Reshaping a minibinder against a mycobacterial oxidoreductase

Our target is an oxidoreductase from Mycobacteriaceae, possibly a single domain of it: MFVIRLSNGEEIAAADGDELTINQETGVLTVSRVDGFEETTVHYSPSAWQSVTHRRRGVGVRPSLVSTAK

We start from this minibinder of 77 residues: MKKKKKRFLFVFHPSKSGSDSDAEAFAKAIVSFAKGMEKEPLEVFIDDFRAFLEANGASPPLLAAYDELERIYESKK

The predicted pose of the binder on its target:
């Protein structure tokens, strides 16, 4: 599961089956999800999001040193 | 066989007041994405982008991107 933290403080979960891409030239985050017969693609401007974190269920707790770098 | 409906959403947050750099980056990525699309889904993409601009206001880089999207659309078969 990926957790996307938005600049407004909200968090959005993306399933492992969702396609998630960061354009390294622009900083735009793109998330695509297919729900049955609908495909939804969301583009986030560079300042719309703060971080993307991969969260594993049931993994032992480590103090996170995950970089918040874009 | 036409089974899949496509939908595009855009979330824009200006980085700092008065800066166009975020809008320019967004515009560049949007145009790049559109160039790889087939004509039918691109029509939907443009419609959704227009709705986004109308709802959120448009800076000059995003308006220029809209114009470029229409040119790309007209160039496709």
């Amino acid at each position: 599961m990926f957790v996307i933290r938005l600049s407004n403080g909200e968090e959005i979960a993306a399933a492992d089956g969702d396609e998630l891409t960061i354009n390294q030239e622009t900083g735009v985050l793109t998330v695509s999800r297919v729900d049955g017969f609908e495909e939804t693609t969301v583009h986030y401007s560079p300042s719309a999001w703060q971080s993307v974190t991969h969260r594993r269920r049931g993994v032992g707790v480590r103090p996170s040193l995950v970089s918040t770098a874009k | 066989m036409k089974k899949k409906k496509k939908r595009f959403l855009f979330v824009f947050h200006p980085s700092k007041s008065g800066s166009d750099s975020d809008a320019e980056a967004f515009a560049k990525a949007i145009v790049s994405f559109a160039k790889g699309m087939e004509k039918e889904p691109l029509e939907v993409f443009i419609d959704d982008f227009r709705a986004f601009l109308e709802a959120n206001g448009a800076s000059p880089p995003l308006l220029a991107a809209y114009d470029e999207l229409e040119r790309i659309y007209e160039s496709k078969k």

The site centres on a target strand running from E38 to Y44. The binder lays its own strand alongside, with K5, R7, L9 and V11 making backbone hydrogen bonds to target F37, E39, T41, H43 and S45. The binder's first helix covers the neighbouring surface, where its F26 rests against target V28, H43, Y44 and S45, and its D22 hydrogen-bonds to target S45 and S47.

Nothing here has been assayed; the structures and all effects on binding are a model's predictions. Each candidate makes several replacements in the baseline, the best design so far. Replacements are always in the binder, and I will say "target" whenever residues belong to the other side.

We begin with F12Y, D22Y and F45P, which together are expected to reduce affinity sharply. No reliable bound structure emerges, so we must reason from the old contacts. Tyrosine probably cannot reproduce the short aspartate's hydrogen bonds to target S45 and S47, and proline may distort the binder's second helix.

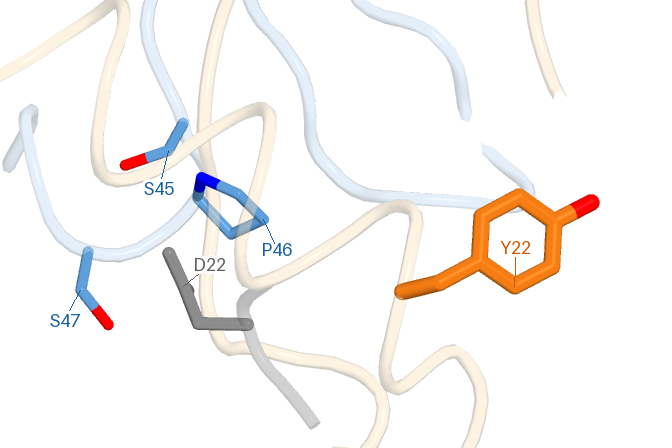
D22Y is overlaid on the baseline pose near target S45, P46 and S47, with the old side chain gray, the new one orange and the target's residues blue. The close-ups each come from a single predicted structure, whose polar contacts are dashed; some don't hold up in repeat predictions, and the text doesn't count them.

The next candidate combines K6N, F12D, P14H and A29Y, and is expected to leave affinity about unchanged. Y29 reaches further than alanine, hydrogen-bonding to target T30 and H43. However, position 6 trades its salt bridge with target E39 for a hydrogen bond to target H43, and both residue 12's packing and H13's backbone bond with target S45 disappear. Gains and losses may cancel, and the baseline stays.

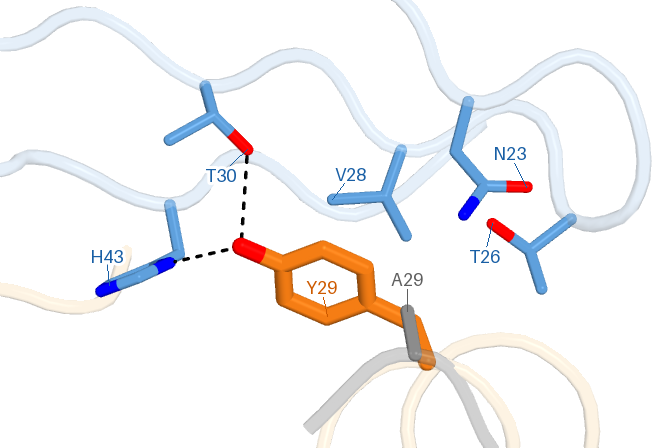
A29Y is shown with target N23, T26, V28, T30 and H43.

Now take F8L, A29V and F45L. This set is expected to reduce affinity greatly, and the binder cannot be placed with confidence. Leucine removes the ring that lay against target T41, while valine puts a branched side chain, less suited to helices, beside target T26 and V28. Either could contribute.

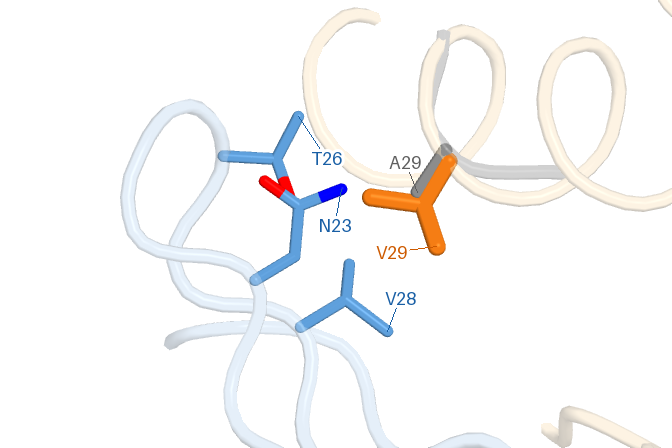
A29V is overlaid on the baseline pose beside target N23, T26 and V28.

K5A, F10Q and F26L are expected to reduce affinity by a wide margin, leaving the binding mode uncertain. K5 pairs through its backbone, which alanine could also do. I therefore suspect the lost rings, since F10 and F26 both lie against target H43, and F26 covers the surrounding patch too.

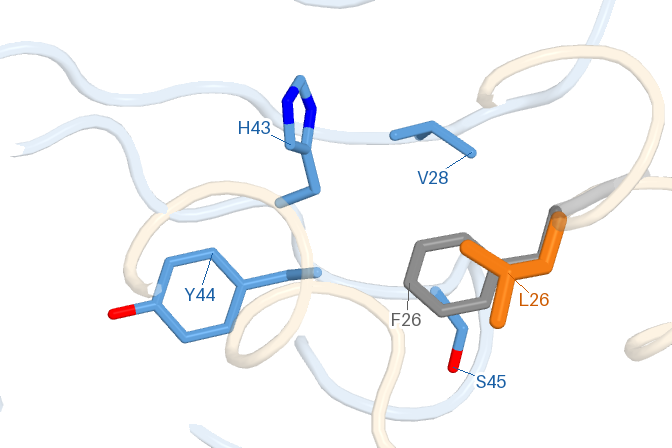
F26L is laid onto the baseline pose with target V28, H43, Y44 and S45.

With F8I, A25K, A29Y and F33L, the change is expected to reduce affinity steeply, and no dependable complex results. We have seen Y29 tolerated in other company. Suspicion thus falls on losing the rings against target T41 and H43, or on putting a long lysine where alanine fitted against target T26 and P46.

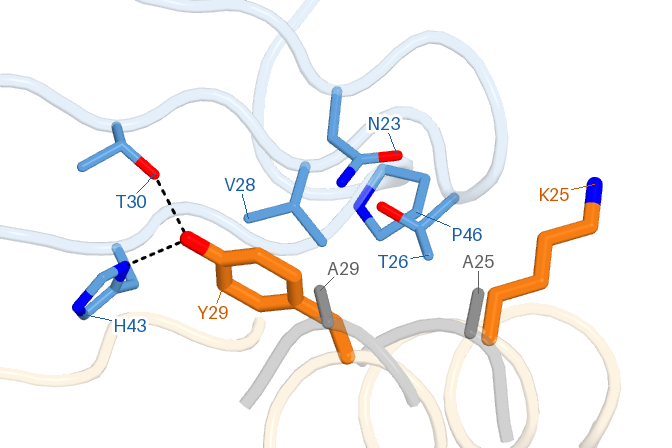
A29Y and A25K appear with target N23, T26, V28, T30, H43 and P46.

Next come K2S, F12Y and K77S, which are expected to enhance affinity. Y12 lies against target S45 as phenylalanine did, S2 just grazes target F37, and position 77 still makes no lasting contact. H13 even loses its backbone bond to target S45. The contacts do not explain the gain, but all three replacements enter the baseline.

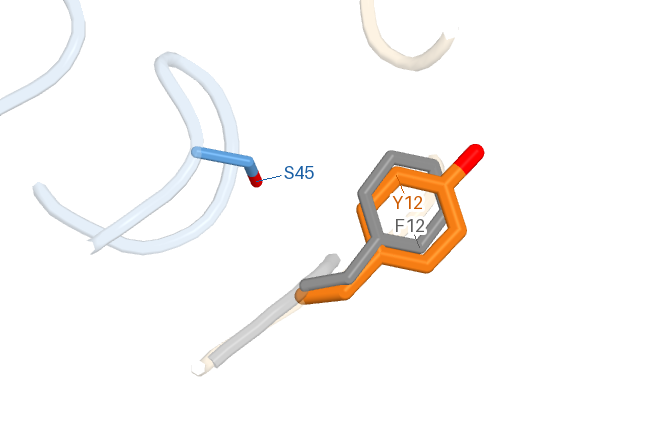
F12Y is shown beside target S45.

On that baseline, R7A, A25K, A29P and F33L are expected to reduce affinity severely, with no trustworthy pose. Alanine could keep R7's backbone bonds to target E39 and T41, though it favors strands less. Proline lacks the amide hydrogen a helix needs, so it may disrupt the stretch facing target T26 and V28.

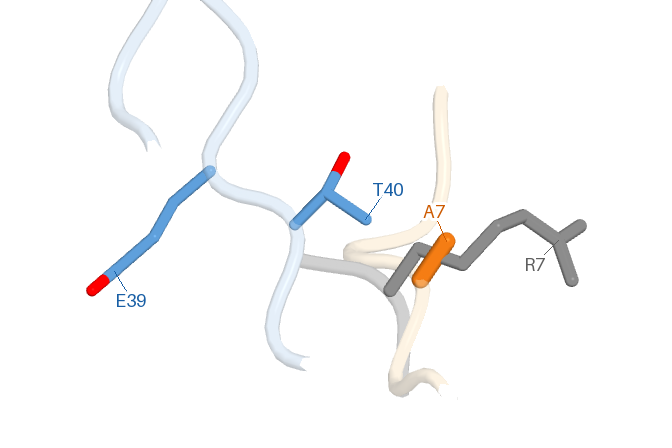
R7A is overlaid on the baseline pose near target E39 and T40.

For K6R, Y12F and A29G, predicted affinity holds roughly steady. Arginine preserves the salt bridge to target E39, and phenylalanine stays against target S45. Glycine gives up alanine's packing and only skims target N23, T26 and V28, while H13 picks up target N8. These look like modest exchanges, and none is carried forward from here.

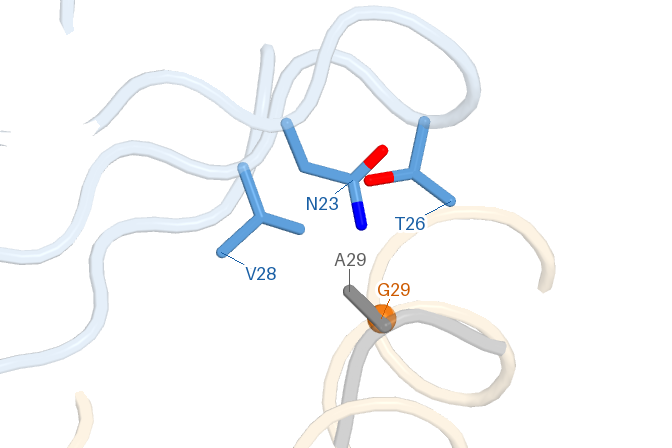
A29G is shown with target N23, T26 and V28.

Consider S2T, A25G, F33L and F45Y, a combination expected to reduce affinity. Y45 gains a hydrogen bond to target H43, and H13 regains its bond to target S45. But G25 no longer rests on target P46, and D22 loses much of its hold on target S45 and S47. Removing alanine's methyl group may loosen this part of the helix.

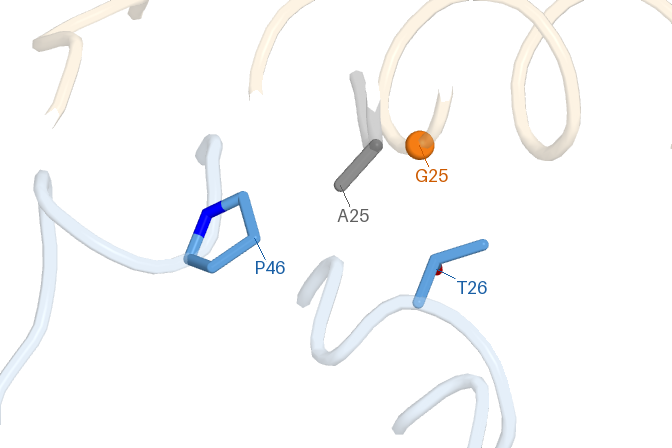
A25G appears beside target T26 and P46.

R7Y, H13I and A25V are expected to reduce affinity strongly. There is new packing, Y7 against target E38 and T40, and I13 against target L6 and N8. Yet K6 loses its salt bridge to target E39, and D22 loses hydrogen bonds to target S45 and the target S47 backbone. The added surface apparently cannot compensate for those polar contacts.

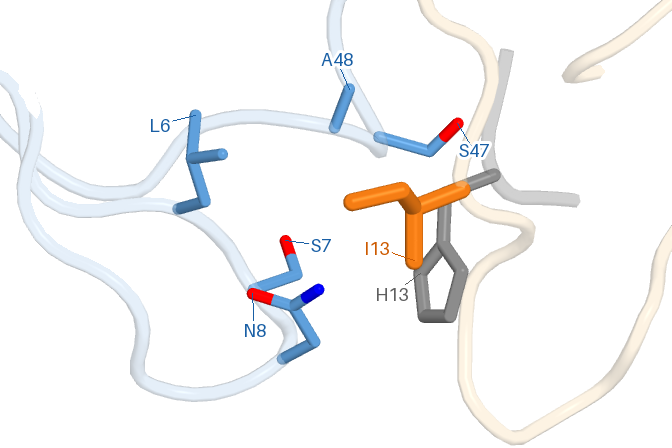
H13I is shown among target L6, S7, N8, S47 and A48.

Our next candidate carries A29G, S32A, V44I and F45M, which are expected to enhance affinity. G29 and A32 only brush the target, M45 remains marginal at target H43, and I44 has no persistent contact. Elsewhere, F33 gains packing against target T30, and M1 against target F37. Smaller side chains may let the helix settle differently, though A29G also appeared in a neutral set and cannot take the credit alone. All four join the baseline.

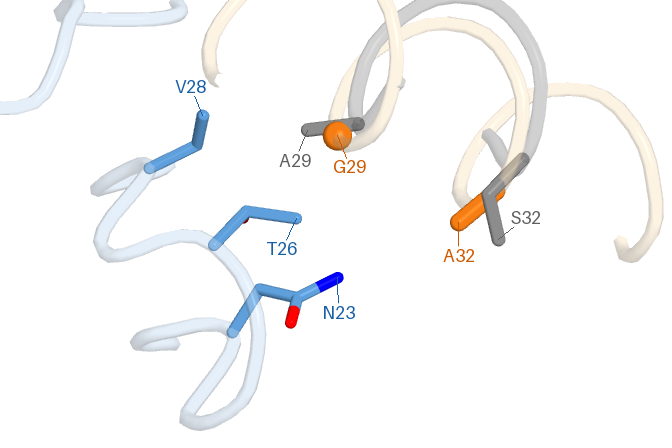
A29G and S32A appear with target N23, T26 and V28.

From there, F8H, V11Q, A25Y and G29N are expected to reduce affinity drastically, and the model finds no convincing arrangement. Polar groups replace the nonpolar side chains that lay on target T41 and Y44, which may weaken the strand's packing. Tyrosine may also crowd target P46.

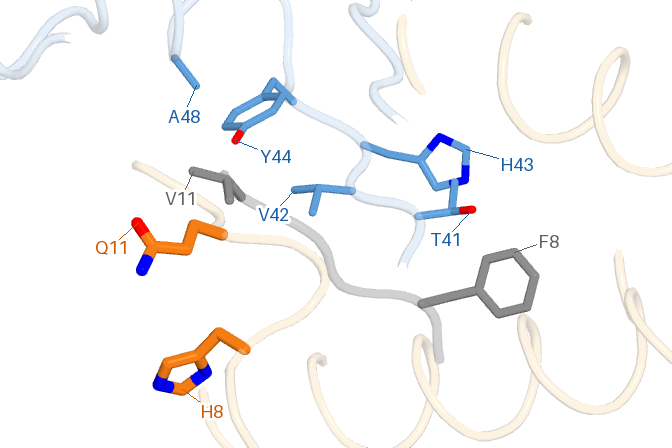
V11Q and F8H are overlaid on the baseline pose with target T41, V42, H43, Y44 and A48.

Then we have F8V, F26A and G29F, expected to reduce affinity heavily. The new pose is unresolved, but alanine plainly cannot fill the space F26 occupied against target V28, H43, Y44 and S45. A ring one helical turn along seems no substitute, at least with F8 also gone.

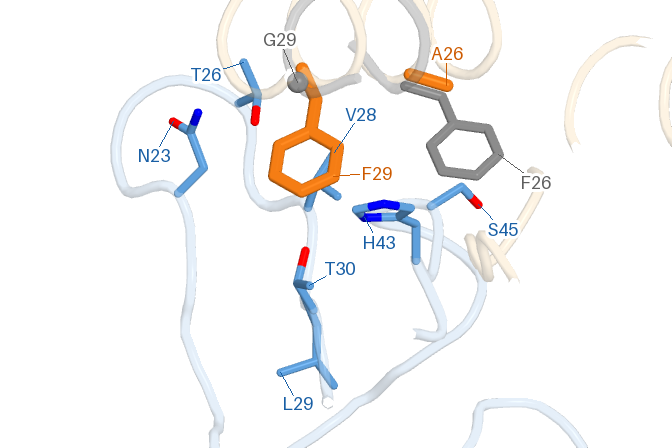
G29F and F26A are laid onto the baseline pose near target N23, T26, V28, T30, H43 and S45.

Together, F8L, V11L and F26Q are expected to reduce affinity greatly, with no secure placement. The leucines stay hydrophobic but change the shapes offered to target T41 and Y44. Glutamine brings a polar amide to the patch around target V28, where burying it would probably be costly.

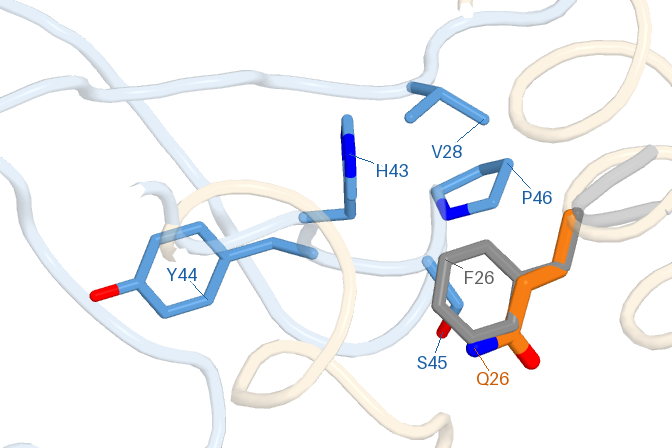
F26Q is overlaid on the baseline pose with target V28, H43, Y44, S45 and P46.

The set L9Y, F10N and F33D is expected to reduce affinity sharply, and its complex is uncertain. In the baseline, F10 and F33 both touch target H43, and may support the binder's own core as well. Small polar residues would serve those roles poorly, while tyrosine may be too bulky for L9's place against target T40 and V42.

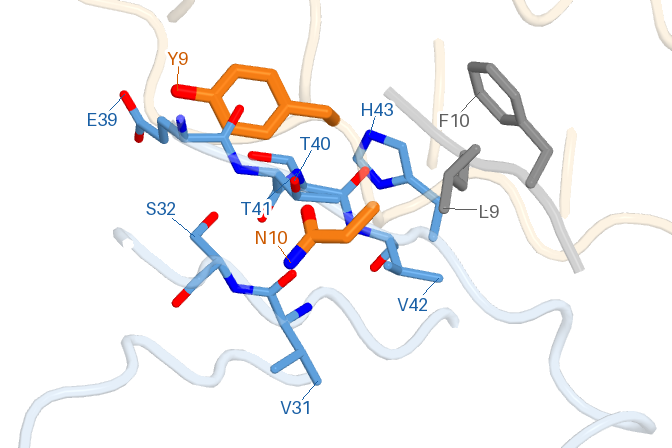
L9Y and F10N are laid onto the baseline pose along target E39, T40, T41, V42 and H43.

Now take K6R, Y12M and E74R. These are expected to enhance affinity. R6 keeps the salt bridge to target E39, packs against that residue and adds a hydrogen bond to target T41, as its broad guanidinium group allows. M12 still rests on target S45, R74 has no stable contact, and packing against target F37 and A48 by M1 and H13 is lost. R6 is a tempting explanation, but it made no such hydrogen bond in an earlier, neutral candidate, so context probably matters. We carry all three forward.

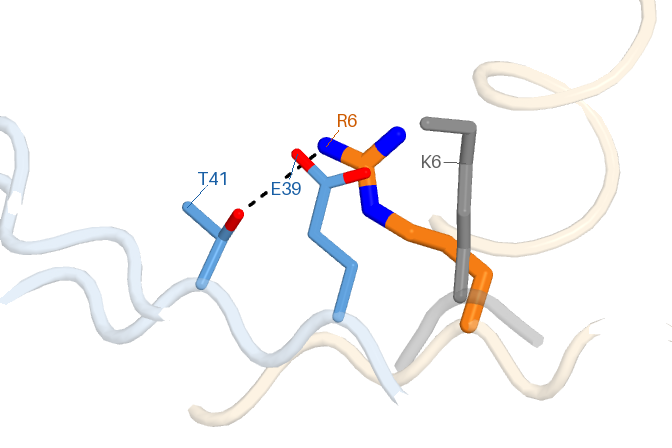
K6R is shown with target E39 and T41.

Against this baseline, R6H, R7H, V11L and F26Y are expected to reduce affinity severely, yielding no reliable pose. Histidine is shorter than arginine and mostly uncharged, so the salt bridge to target E39 probably goes. Even the conservative V11L and F26Y might strain the fit around target Y44.

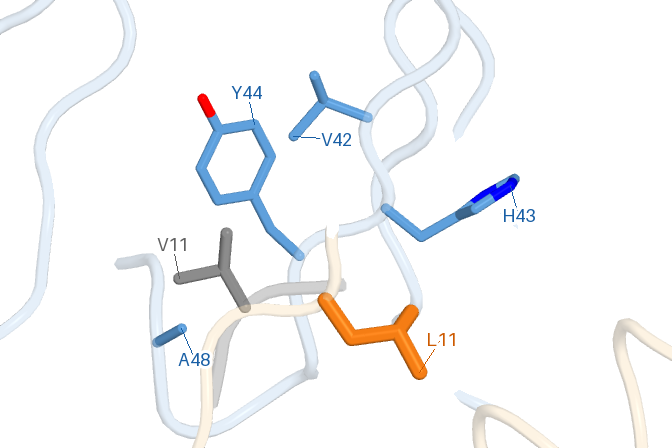
V11L appears with target V42, H43, Y44 and A48.

R6N, L9Y, D22F and F26R are expected to reduce affinity by a large amount. Lacking a credible pose, we can only infer why. Phenylalanine's side chain cannot make D22's hydrogen bonds to target S45 and S47, and arginine puts a charge where F26 met the nonpolar target V28.

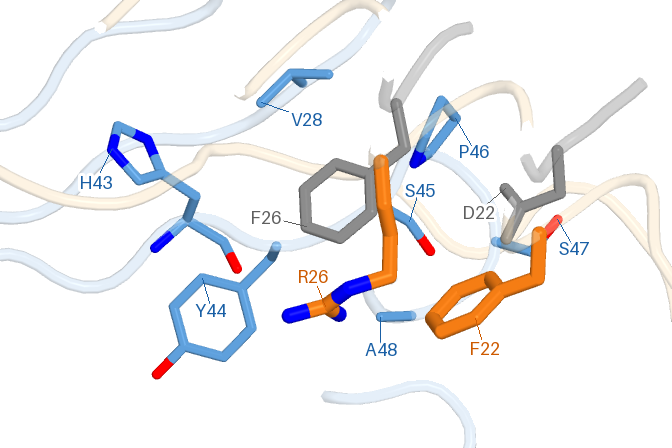
F26R and D22F are overlaid on the baseline pose with target V28 and the target stretch from H43 to A48.

Another candidate brings R6H, H13Q and K16Y, which are expected to reduce affinity steeply and leave the docking in doubt. H13 lay against target S7 and S47, whereas K16 hardly reached the target. Losing R6's bonds to target E39 and T41 may contribute, although an earlier candidate gave up that salt bridge with no net predicted cost.

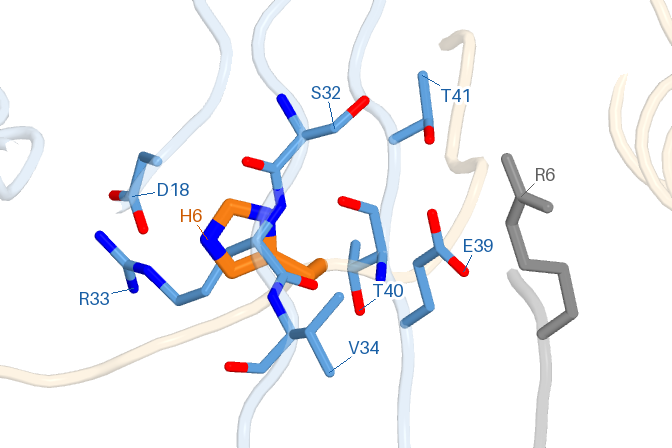
R6H is laid onto the baseline pose near target D18, S32, R33, V34, E39, T40 and T41.

The best design therefore carries K2S, K6R, F12M, A29G, S32A, V44I, F45M, E74R and K77S relative to the start. Together they are expected to enhance affinity greatly, and the interface is predicted with confidence.

Here is its sequence: MSKKKRRFLFVMHPSKSGSDSDAEAFAKGIVAFAKGMEKEPLEIMIDDFRAFLEANGASPPLLAAYDELERIYRSKS

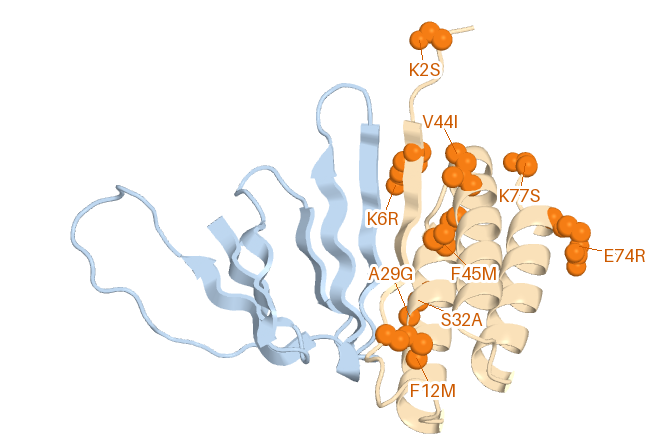
The whole final complex shows the target in pale blue and the binder in pale orange, with side chains that differ from the start as orange spheres.

So what does this target want? Replacements always came in groups, which makes each preference an inference. The predictions favor a binder strand whose positions 5, 7, 9 and 11 pair with the target backbone from F37 to S45. Along that strand, they favor moderate hydrophobic side chains, L9 and V11, against target V42 and Y44, and rings, F8 and F10, against target T41 and H43. A long, positively charged residue at position 6 suits target E39 and T41.

On the helix, the predictions favor phenylalanine at 26 over target V28 and H43 to S45, and at 33 beside target T30 and H43. They also favor aspartate at 22 for target S45 and S47, and a compact alanine at 25 against target P46. There is more freedom at position 12, where phenylalanine, tyrosine and methionine all meet target S45, and at 29, where glycine is retained but alanine and, in one setting, tyrosine are accommodated.

The predictions argue against proline in the helices, against shrinking the aromatic residues at the interface or making them polar, and against adding bulk at the expense of D22's hydrogen bonds. Every predicted gain leaves the paired backbone, D22 and F26 in place and adjusts the residues around them.